Ranking variants of a minibinder against a DUF952 domain-containing protein

The target was a DUF952 domain-containing protein from Leptolyngbyaceae.

Target sequence: MGIDQLILHITTRDRAEIAQRTGVYRADSLDTEGFIHCSTQDQVIWVANQFYAGQRDLVLLCIDPQKVNSEIRYEAVEGVGTFPHIYGELNADAIVKILDFPPHADGTFLLPNNL

Starting binder sequence: MSLEEAIEQSPPEVREFFENYEGEGESGEVKAIIESMPYLQKSQVPDAKRLYAEHNAILFRFI

Folding the sequences together gives this model.
């Protein structure tokens, strides 16, 4: 049973809880880049280790792209990969699972077993 | 810190790479960042670790 169409977003537990209460998730990146940064399952660990190393109180939002109301663009970053970007607010009902995403003792991340 | 500011503070070898780099739009700029970061990582300039982190933060905006 594949979930290779799910897209993933790293955020704090507090921001995920706000989204569940209000029905809408916003990332600060909407104000700076104009989109919410997402990853595929094959990309998310590299992203976590490159940009989030050692950060605690993180969760993964597991997002069904077919339920997202805002536009999703898959945009290439040459030399790195093609990344999903959500151009707008994320409706919370597109979030199908929220997983704890703590770093290991050395500050690095591994893909959760329950993904 | 802006991309321009990070480039200006980079070691000469890295700064010269950006000054001579020819690419199109954001794709060209991101490619230049990715290609320059190993030089910063190897550099013995006192601020190299800080500059590497700042280039990494710029890269993150495109991911």
């Amino acid at each position: 049973m594949g979930i290779d169409q799910l897209i993933l977003h790293i955020t704090t537990r507090d921001r995920a809880e706000i989204a569940q209460r209000t029905g809408v998730y916003r990332a600060d990146s909407l104000d700076t880049e104009g989109f919410i940064h997402c990853s595929t399952q094959d990309q998310v660990i590299w992203v976590a280790n490159q940009f989030y190393a050692g950060q605690r109180d993180l969760v993964l939002l597991c997002i069904d792209p077919q339920k997202v109301n805002s536009e999703i663009r898959y945009e290439a970053v040459e030399g790195v990969g093609t990344f999903p970007h959500i151009y707008g607010e994320l409706n919370a009902d597109a979030i199908v699972k929220i997983l704890d995403f703590p770093p290991h003792a050395d500050g690095t991340f591994l893909l959760p077993n329950n993904l | 810190m802006s991309l321009e500011e990070a480039i200006e503070q980079s070691p000469p070898e890295v700064r010269e790479f950006f000054e001579n780099y020819e690419g199109e739009g954001e794709s060209g700029e991101v490619k230049a960042i990715i290609e320059s970061m190993p030089y910063l990582q190897k550099s013995q300039v006192p601020d190299a670790k800080r500059l590497y982190a700042e280039h990494n933060a710029i890269l993150f905006r495109f991911i």

Every structure here was predicted and every outcome inferred from those predictions, so nothing was measured.

1. The first candidate carried Leu59Lys in the binder's fourth helix and came out far behind the starting design in the prediction. Leu59 had rested against target Phe51, whereas the lysine variant could not be placed on the target with confidence. Burying a charge beside that aromatic ring was probably costly, and the change was dropped.

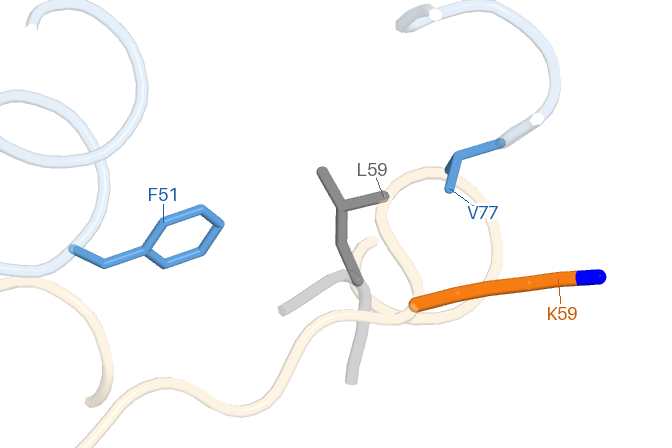
Leu59Lys near target Phe51 and Val77, with the old side chain in gray, the new one in orange and target residues in blue. Only one of the repeated predictions is pictured each time, with dashes for its possible hydrogen bonds; the text goes by what most predictions agree on, which may be fewer bonds.

2. Phe17Leu, in the second helix, left predicted affinity about where it was. Neither side chain made steady contact with the target, which may explain the indifference. Binder Ile63 picked up a contact with target Val80, but the starting sequence remained the best design so far.

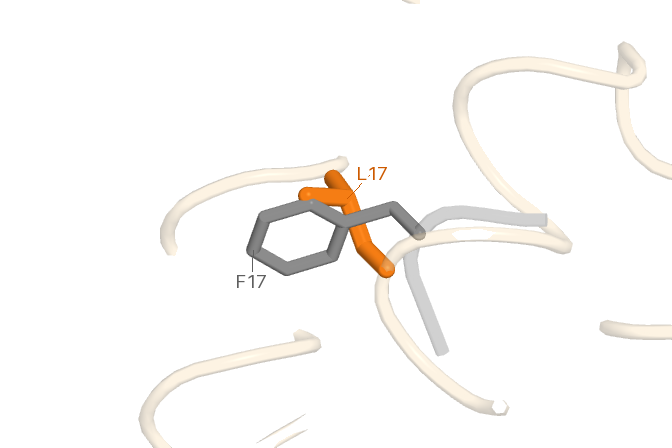
Phe17Leu, with the old binder laid onto the new pose and no target residue close enough to draw.

3. Arg61Tyr, in the fourth helix, was disfavored by the calculation and set aside. Arg61 had lain against target Glu33, and with tyrosine the model found no reliable arrangement for the complex. A flexible, positive side chain plausibly suited that acidic neighbor better than a neutral ring, although the arginine had shown no salt bridge.

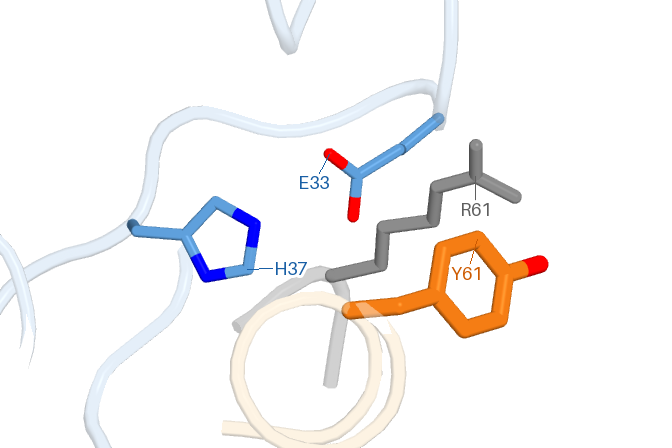
Arg61Tyr beside target Glu33 and His37.

4. With Asn20Lys in the second helix, computed binding went up, and this candidate became the best design so far. Position 20 had no steady target contact before or after. Binder Ile63 gained a contact with target Val80, but that had also happened with Phe17Leu to no benefit, so the contacts did not explain the gain.

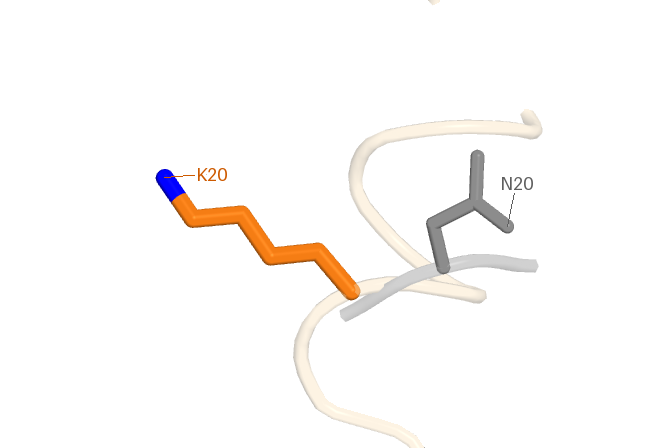
Asn20Lys, with the old binder superimposed on the new pose and no target residue within drawing range.

5. Pro38Asp, in the third helix, had a large positive predicted effect and was carried forward along with Lys20. Neither residue engaged the target steadily. Elsewhere, binder Val30 gained a contact with target Val77, binder Ile63 lost its own with that valine, and binder Ile34 eased away from target Val80. Removing a proline may have let the helix settle differently, though the new charge could also have mattered.

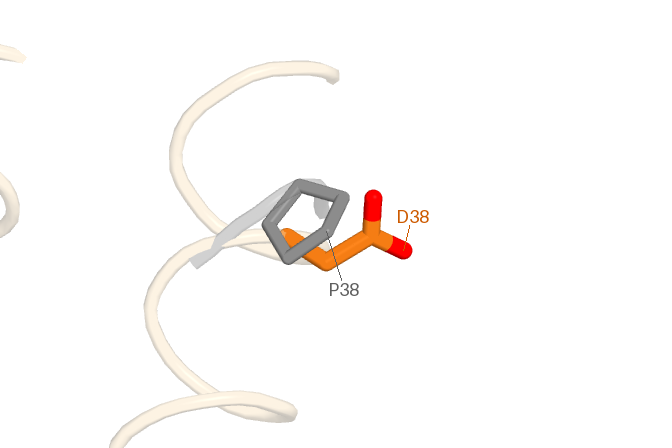
Pro38Asp, with no target residue near enough to be shown.

6. The candidate with Leu59Phe came out ahead in the prediction and became the best design so far. Where leucine had reached only target Phe51, phenylalanine met Trp46, Phe51 and Val80. The larger ring apparently filled this hydrophobic patch more completely. Binder Ile63 gave up its contact with target Val80, and binder Lys31 stopped packing against target Glu78 while keeping their salt bridge.

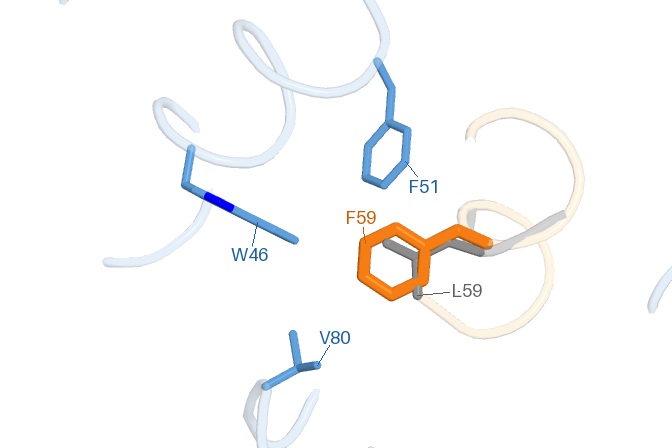
Leu59Phe among target Trp46, Phe51 and Val80.

7. Lys31Leu, in the third helix, made little difference to computed binding and was not kept. The salt bridge to target Glu78 gave way to simple packing against the same residue. Binder Ser27 also lost its hydrogen bond to that glutamate, while binder Ile63 regained target Val80. Either those polar links contributed little or the new packing made up for them.

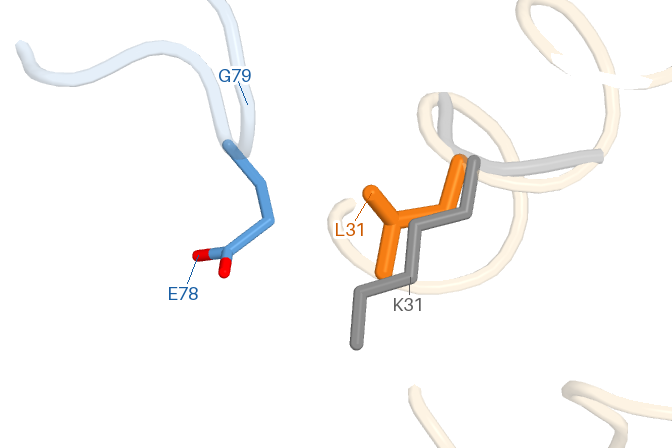
Lys31Leu next to target Glu78 and Gly79.

8. Predicted affinity was much lower with Asn56Tyr, in the fourth helix, and the change was discarded. Asn56 had hydrogen-bonded to both the backbone and the side chain of target Gln50 while leaning on Phe51. The tyrosine variant had no dependable binding mode, probably because a bulky ring could not reproduce the geometry of the small amide.

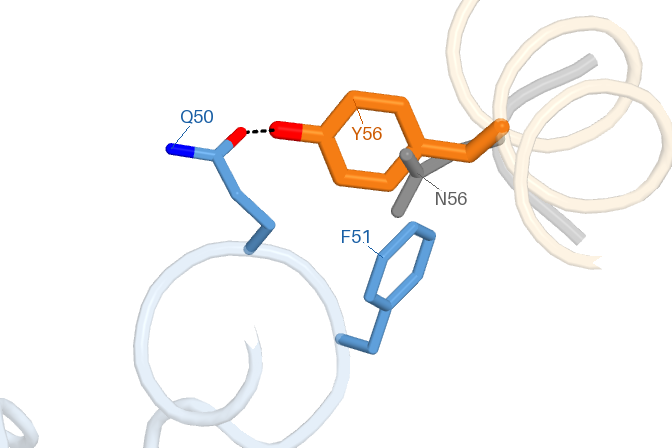
Asn56Tyr with target Gln50 and Phe51.

9. Phe60Val, also in the fourth helix, came out behind the best design so far in the prediction. Phenylalanine had spanned target His37, Phe51 and Tyr52, and valine retained only Phe51. The short, branched side chain seemed unable to cover this aromatic surface, so Phe60 stayed.

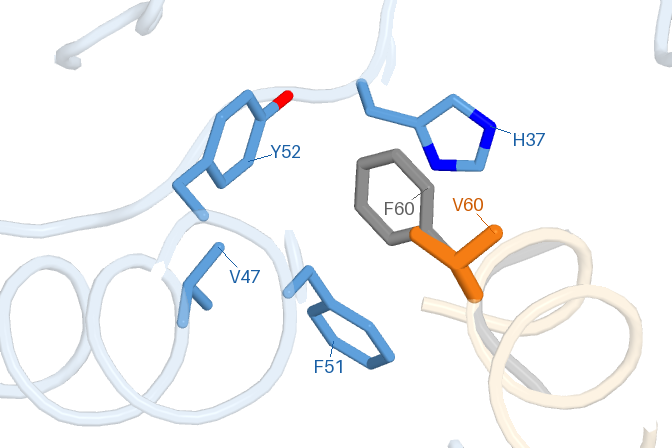
Phe60Val facing target His37, Val47, Phe51 and Tyr52.

10. The calculation strongly disfavored Ile63Tyr, at the binder's C-terminus, and isoleucine was retained. Ile63 had nestled among target Trp46, Phe51 and Phe83, with its backbone hydrogen-bonded to His85. With tyrosine, the binder's placement became uncertain. A long ring ending in a hydroxyl was probably a poor fit for this hydrophobic site.

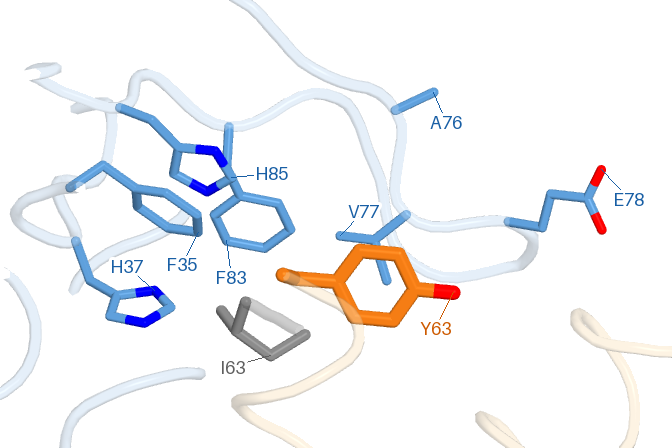
Ile63Tyr surrounded by target residues including Phe35, His37, Val77, Phe83 and His85.

11. Met37Tyr, in the third helix, sent computed binding sharply down and was rejected. Methionine had only grazed target Gln50, yet the variant yielded no trustworthy complex. So faint a contact did not account for the loss. The rigid ring may have crowded the interface or disturbed the binder's own packing.

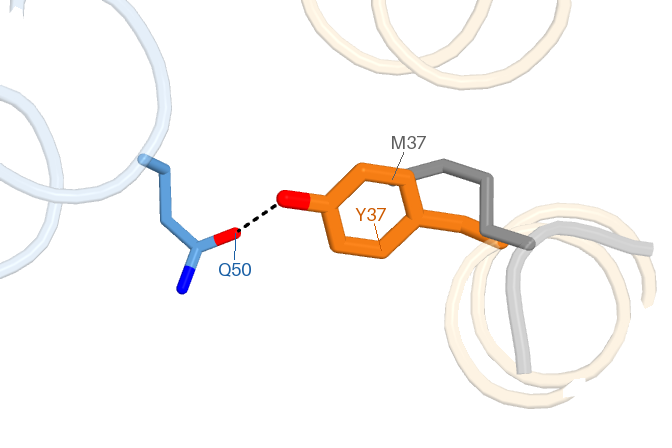
Met37Tyr near target Gln50.

12. For Phe60Pro, the predicted effect was strongly negative, leaving the best design so far unchanged. The ring that had covered target His37, Phe51 and Tyr52 was gone, and the model could not settle on a bound position. As with valine, lost aromatic packing was a likely cause. Proline, which lacks a backbone amide hydrogen, may also have distorted the fourth helix.

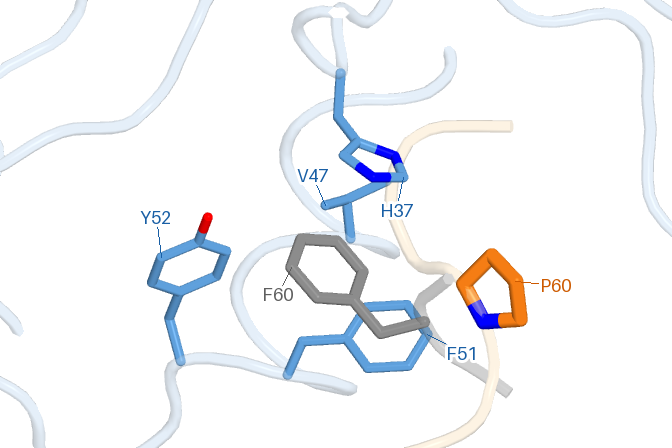
Phe60Pro, with the variant laid onto the earlier design's pose beside target His37, Val47, Phe51 and Tyr52.

13. The Ile63Phe candidate fell far behind in the prediction and was dropped. Phenylalanine kept the contacts with target Trp46, Phe51 and Phe83 and the backbone bond to His85, and even added Val77 and Val80. However, binder Phe59 traded target Val80 for Gln50, and binder Lys31 lost its salt bridge to target Glu78. Together with the tyrosine result, this suggested that a ring was too bulky here, however much surface it touched.

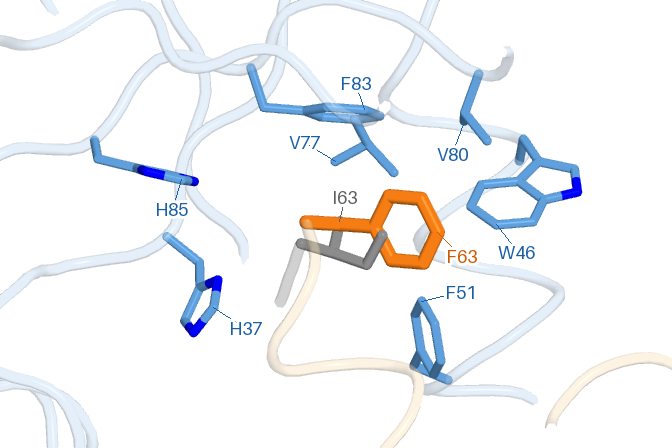
Ile63Phe amid target His37, Trp46, Phe51, Val77, Val80, Phe83 and His85.

14. Phe59Gly gave much lower predicted affinity, so phenylalanine stayed. Its contacts with target Trp46, Phe51 and Val80 shrank to a faint touch on Phe51. The third helix also changed partners: binder Val30 switched from target Val77 to Val80, binder Ile34 met target Trp46 and Gln50, and binder Ser27 and Lys31 lost their polar links to target Glu78. Glycine probably left a gap that these shifts could not fill, and may have loosened its own helix.

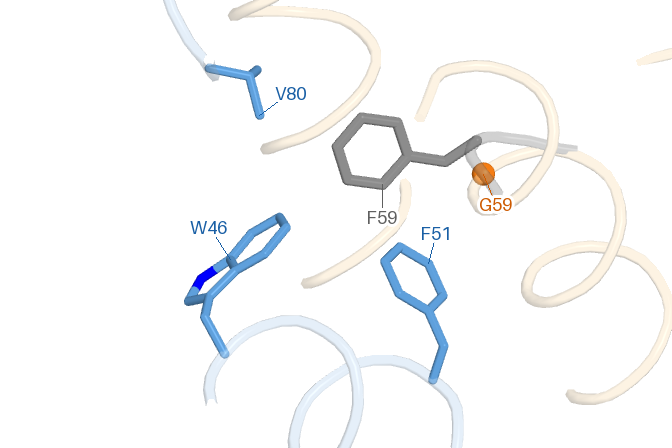
Phe59Gly opposite target Trp46, Phe51 and Val80.

15. Gln41Glu, in the third helix, was roughly neutral in the calculation and was not adopted. Neither the amide nor the acid held a steady contact with the target, which was consistent with a position that could take a negative charge at little cost.

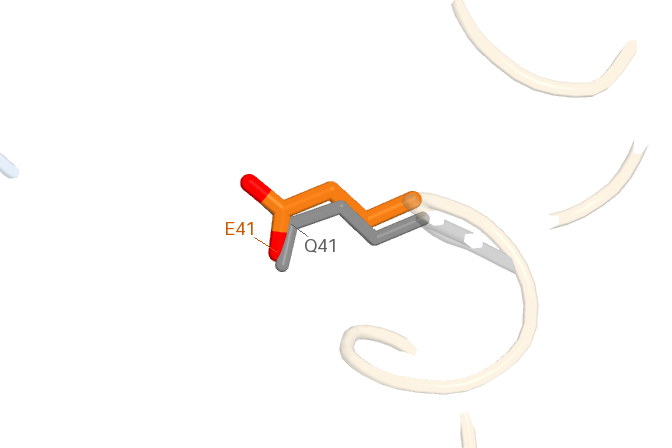
Gln41Glu, with no target residue close enough to appear.

16. Computed binding stayed about level with Ile34Met, in the same helix. Isoleucine had only brushed target Val80, and methionine packed against it more fully. The cost of ordering a more flexible side chain may have offset the added contact. The best design so far kept Ile34.

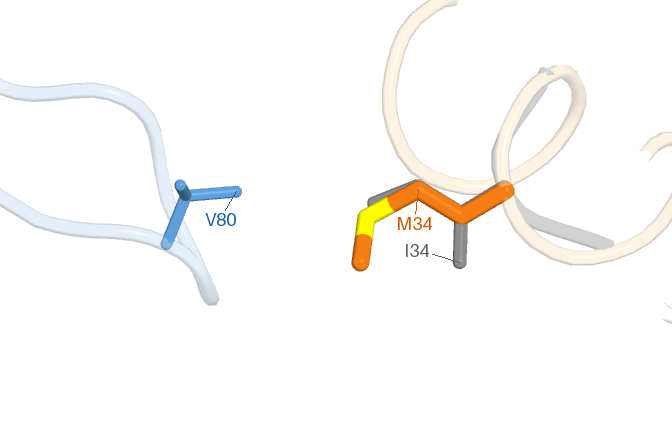
Ile34Met alongside target Val80.

17. Asn56Glu was heavily disfavored by the calculation and went no further. In place of the hydrogen bonds to target Gln50 and the contact with Phe51, there was no convincing docked structure. Glutamate is longer than asparagine and, when charged, cannot donate a hydrogen bond from its side chain. Taken with Asn56Tyr, this pointed to a need for a compact hydrogen-bond donor.

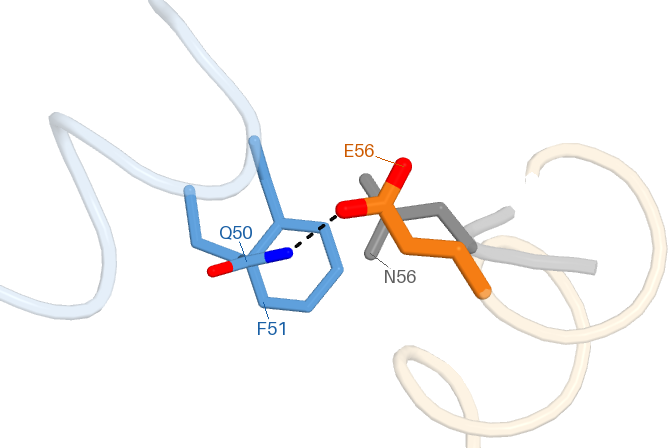
Asn56Glu beside target Gln50 and Phe51.

18. With Val30Arg, in the third helix, computed binding went down steeply, and valine was kept. It had sat against target Val77, which arginine hardly reached. The links from binder Ser27 and Lys31 to target Glu78 disappeared too. A long, charged side chain presumably matched this nonpolar spot poorly and unsettled its neighbors.

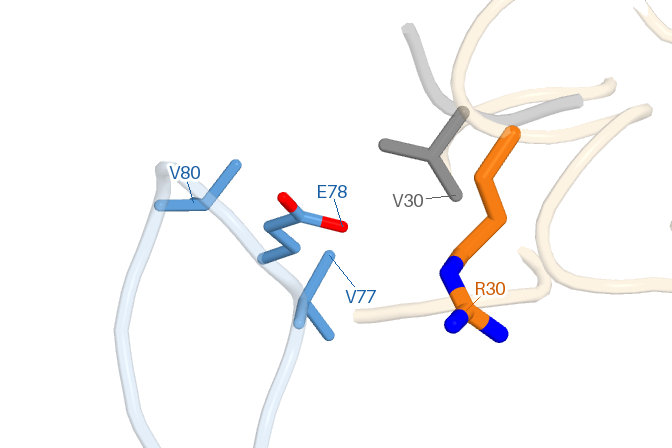
Val30Arg near target Val77, Glu78 and Val80.

19. Arg61Tyr, now made on the design carrying Lys20, Asp38 and Phe59, came out far behind in the prediction and was again set aside. Tyrosine lay against target Glu33 as arginine had, but binder Lys31 lost its salt bridge to target Glu78. Losses on both backgrounds suggested that arginine's charge or flexibility mattered beyond the contact itself.

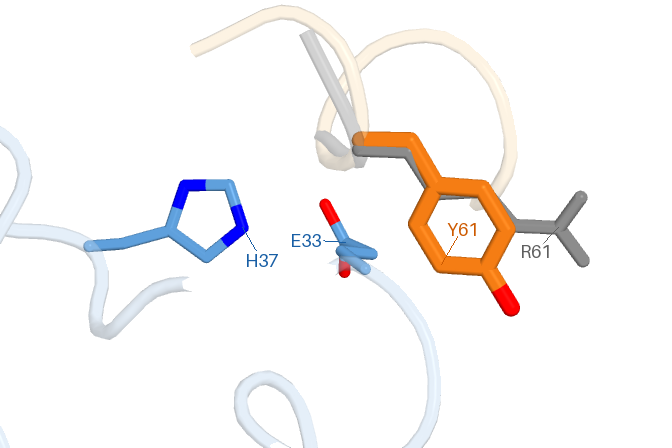
Arg61Tyr shown with target Glu33 and His37.

The best design overall was candidate 6, which combined Asn20Lys, Pro38Asp and Leu59Phe. Its predicted affinity was far higher than that of the start, and its interface was modelled with confidence.

Final binder sequence: MSLEEAIEQSPPEVREFFEKYEGEGESGEVKAIIESMDYLQKSQVPDAKRLYAEHNAIFFRFI

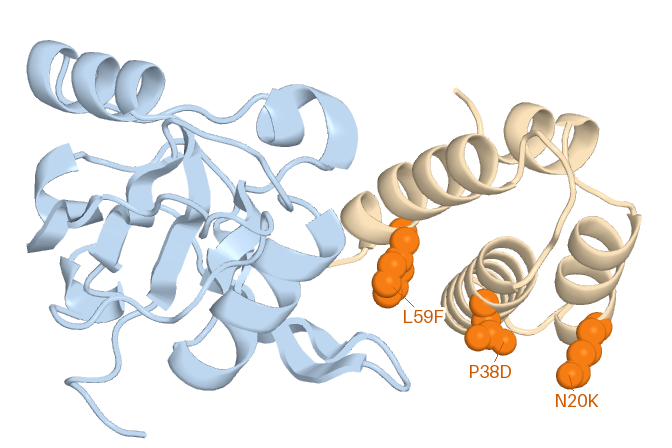
The whole final complex, with the target in pale blue, the binder in pale orange and the side chains that differ from the start as orange spheres.

For this target, the predictions favored a binder whose fourth helix and C-terminus covered the aromatic surface around target Phe51. Phenylalanine did best at binder position 59, where it also reached target Trp46 and Val80, and at position 60, where it also reached target His37 and Tyr52. Position 63 preferred isoleucine to either ring tried, fitting among target Trp46, Phe51 and Phe83 with a backbone bond to His85. Beside this core, the calculation favored a small amide at binder position 56 for target Gln50, to which binder Tyr52 also hydrogen-bonded, and arginine at 61 next to target Glu33.

In the third helix, a small hydrophobic residue at 30 suited target Val77, while the salt bridge from binder Lys31 could be traded for leucine packing. Binder Lys20 and Asp38 were favored without any steady target contact, so positions off the interface counted too. The predictions argued against lysine or glycine at 59, valine or proline at 60, aromatic rings at 63, tyrosine at 37, 56 or 61, glutamate at 56 and arginine at 30.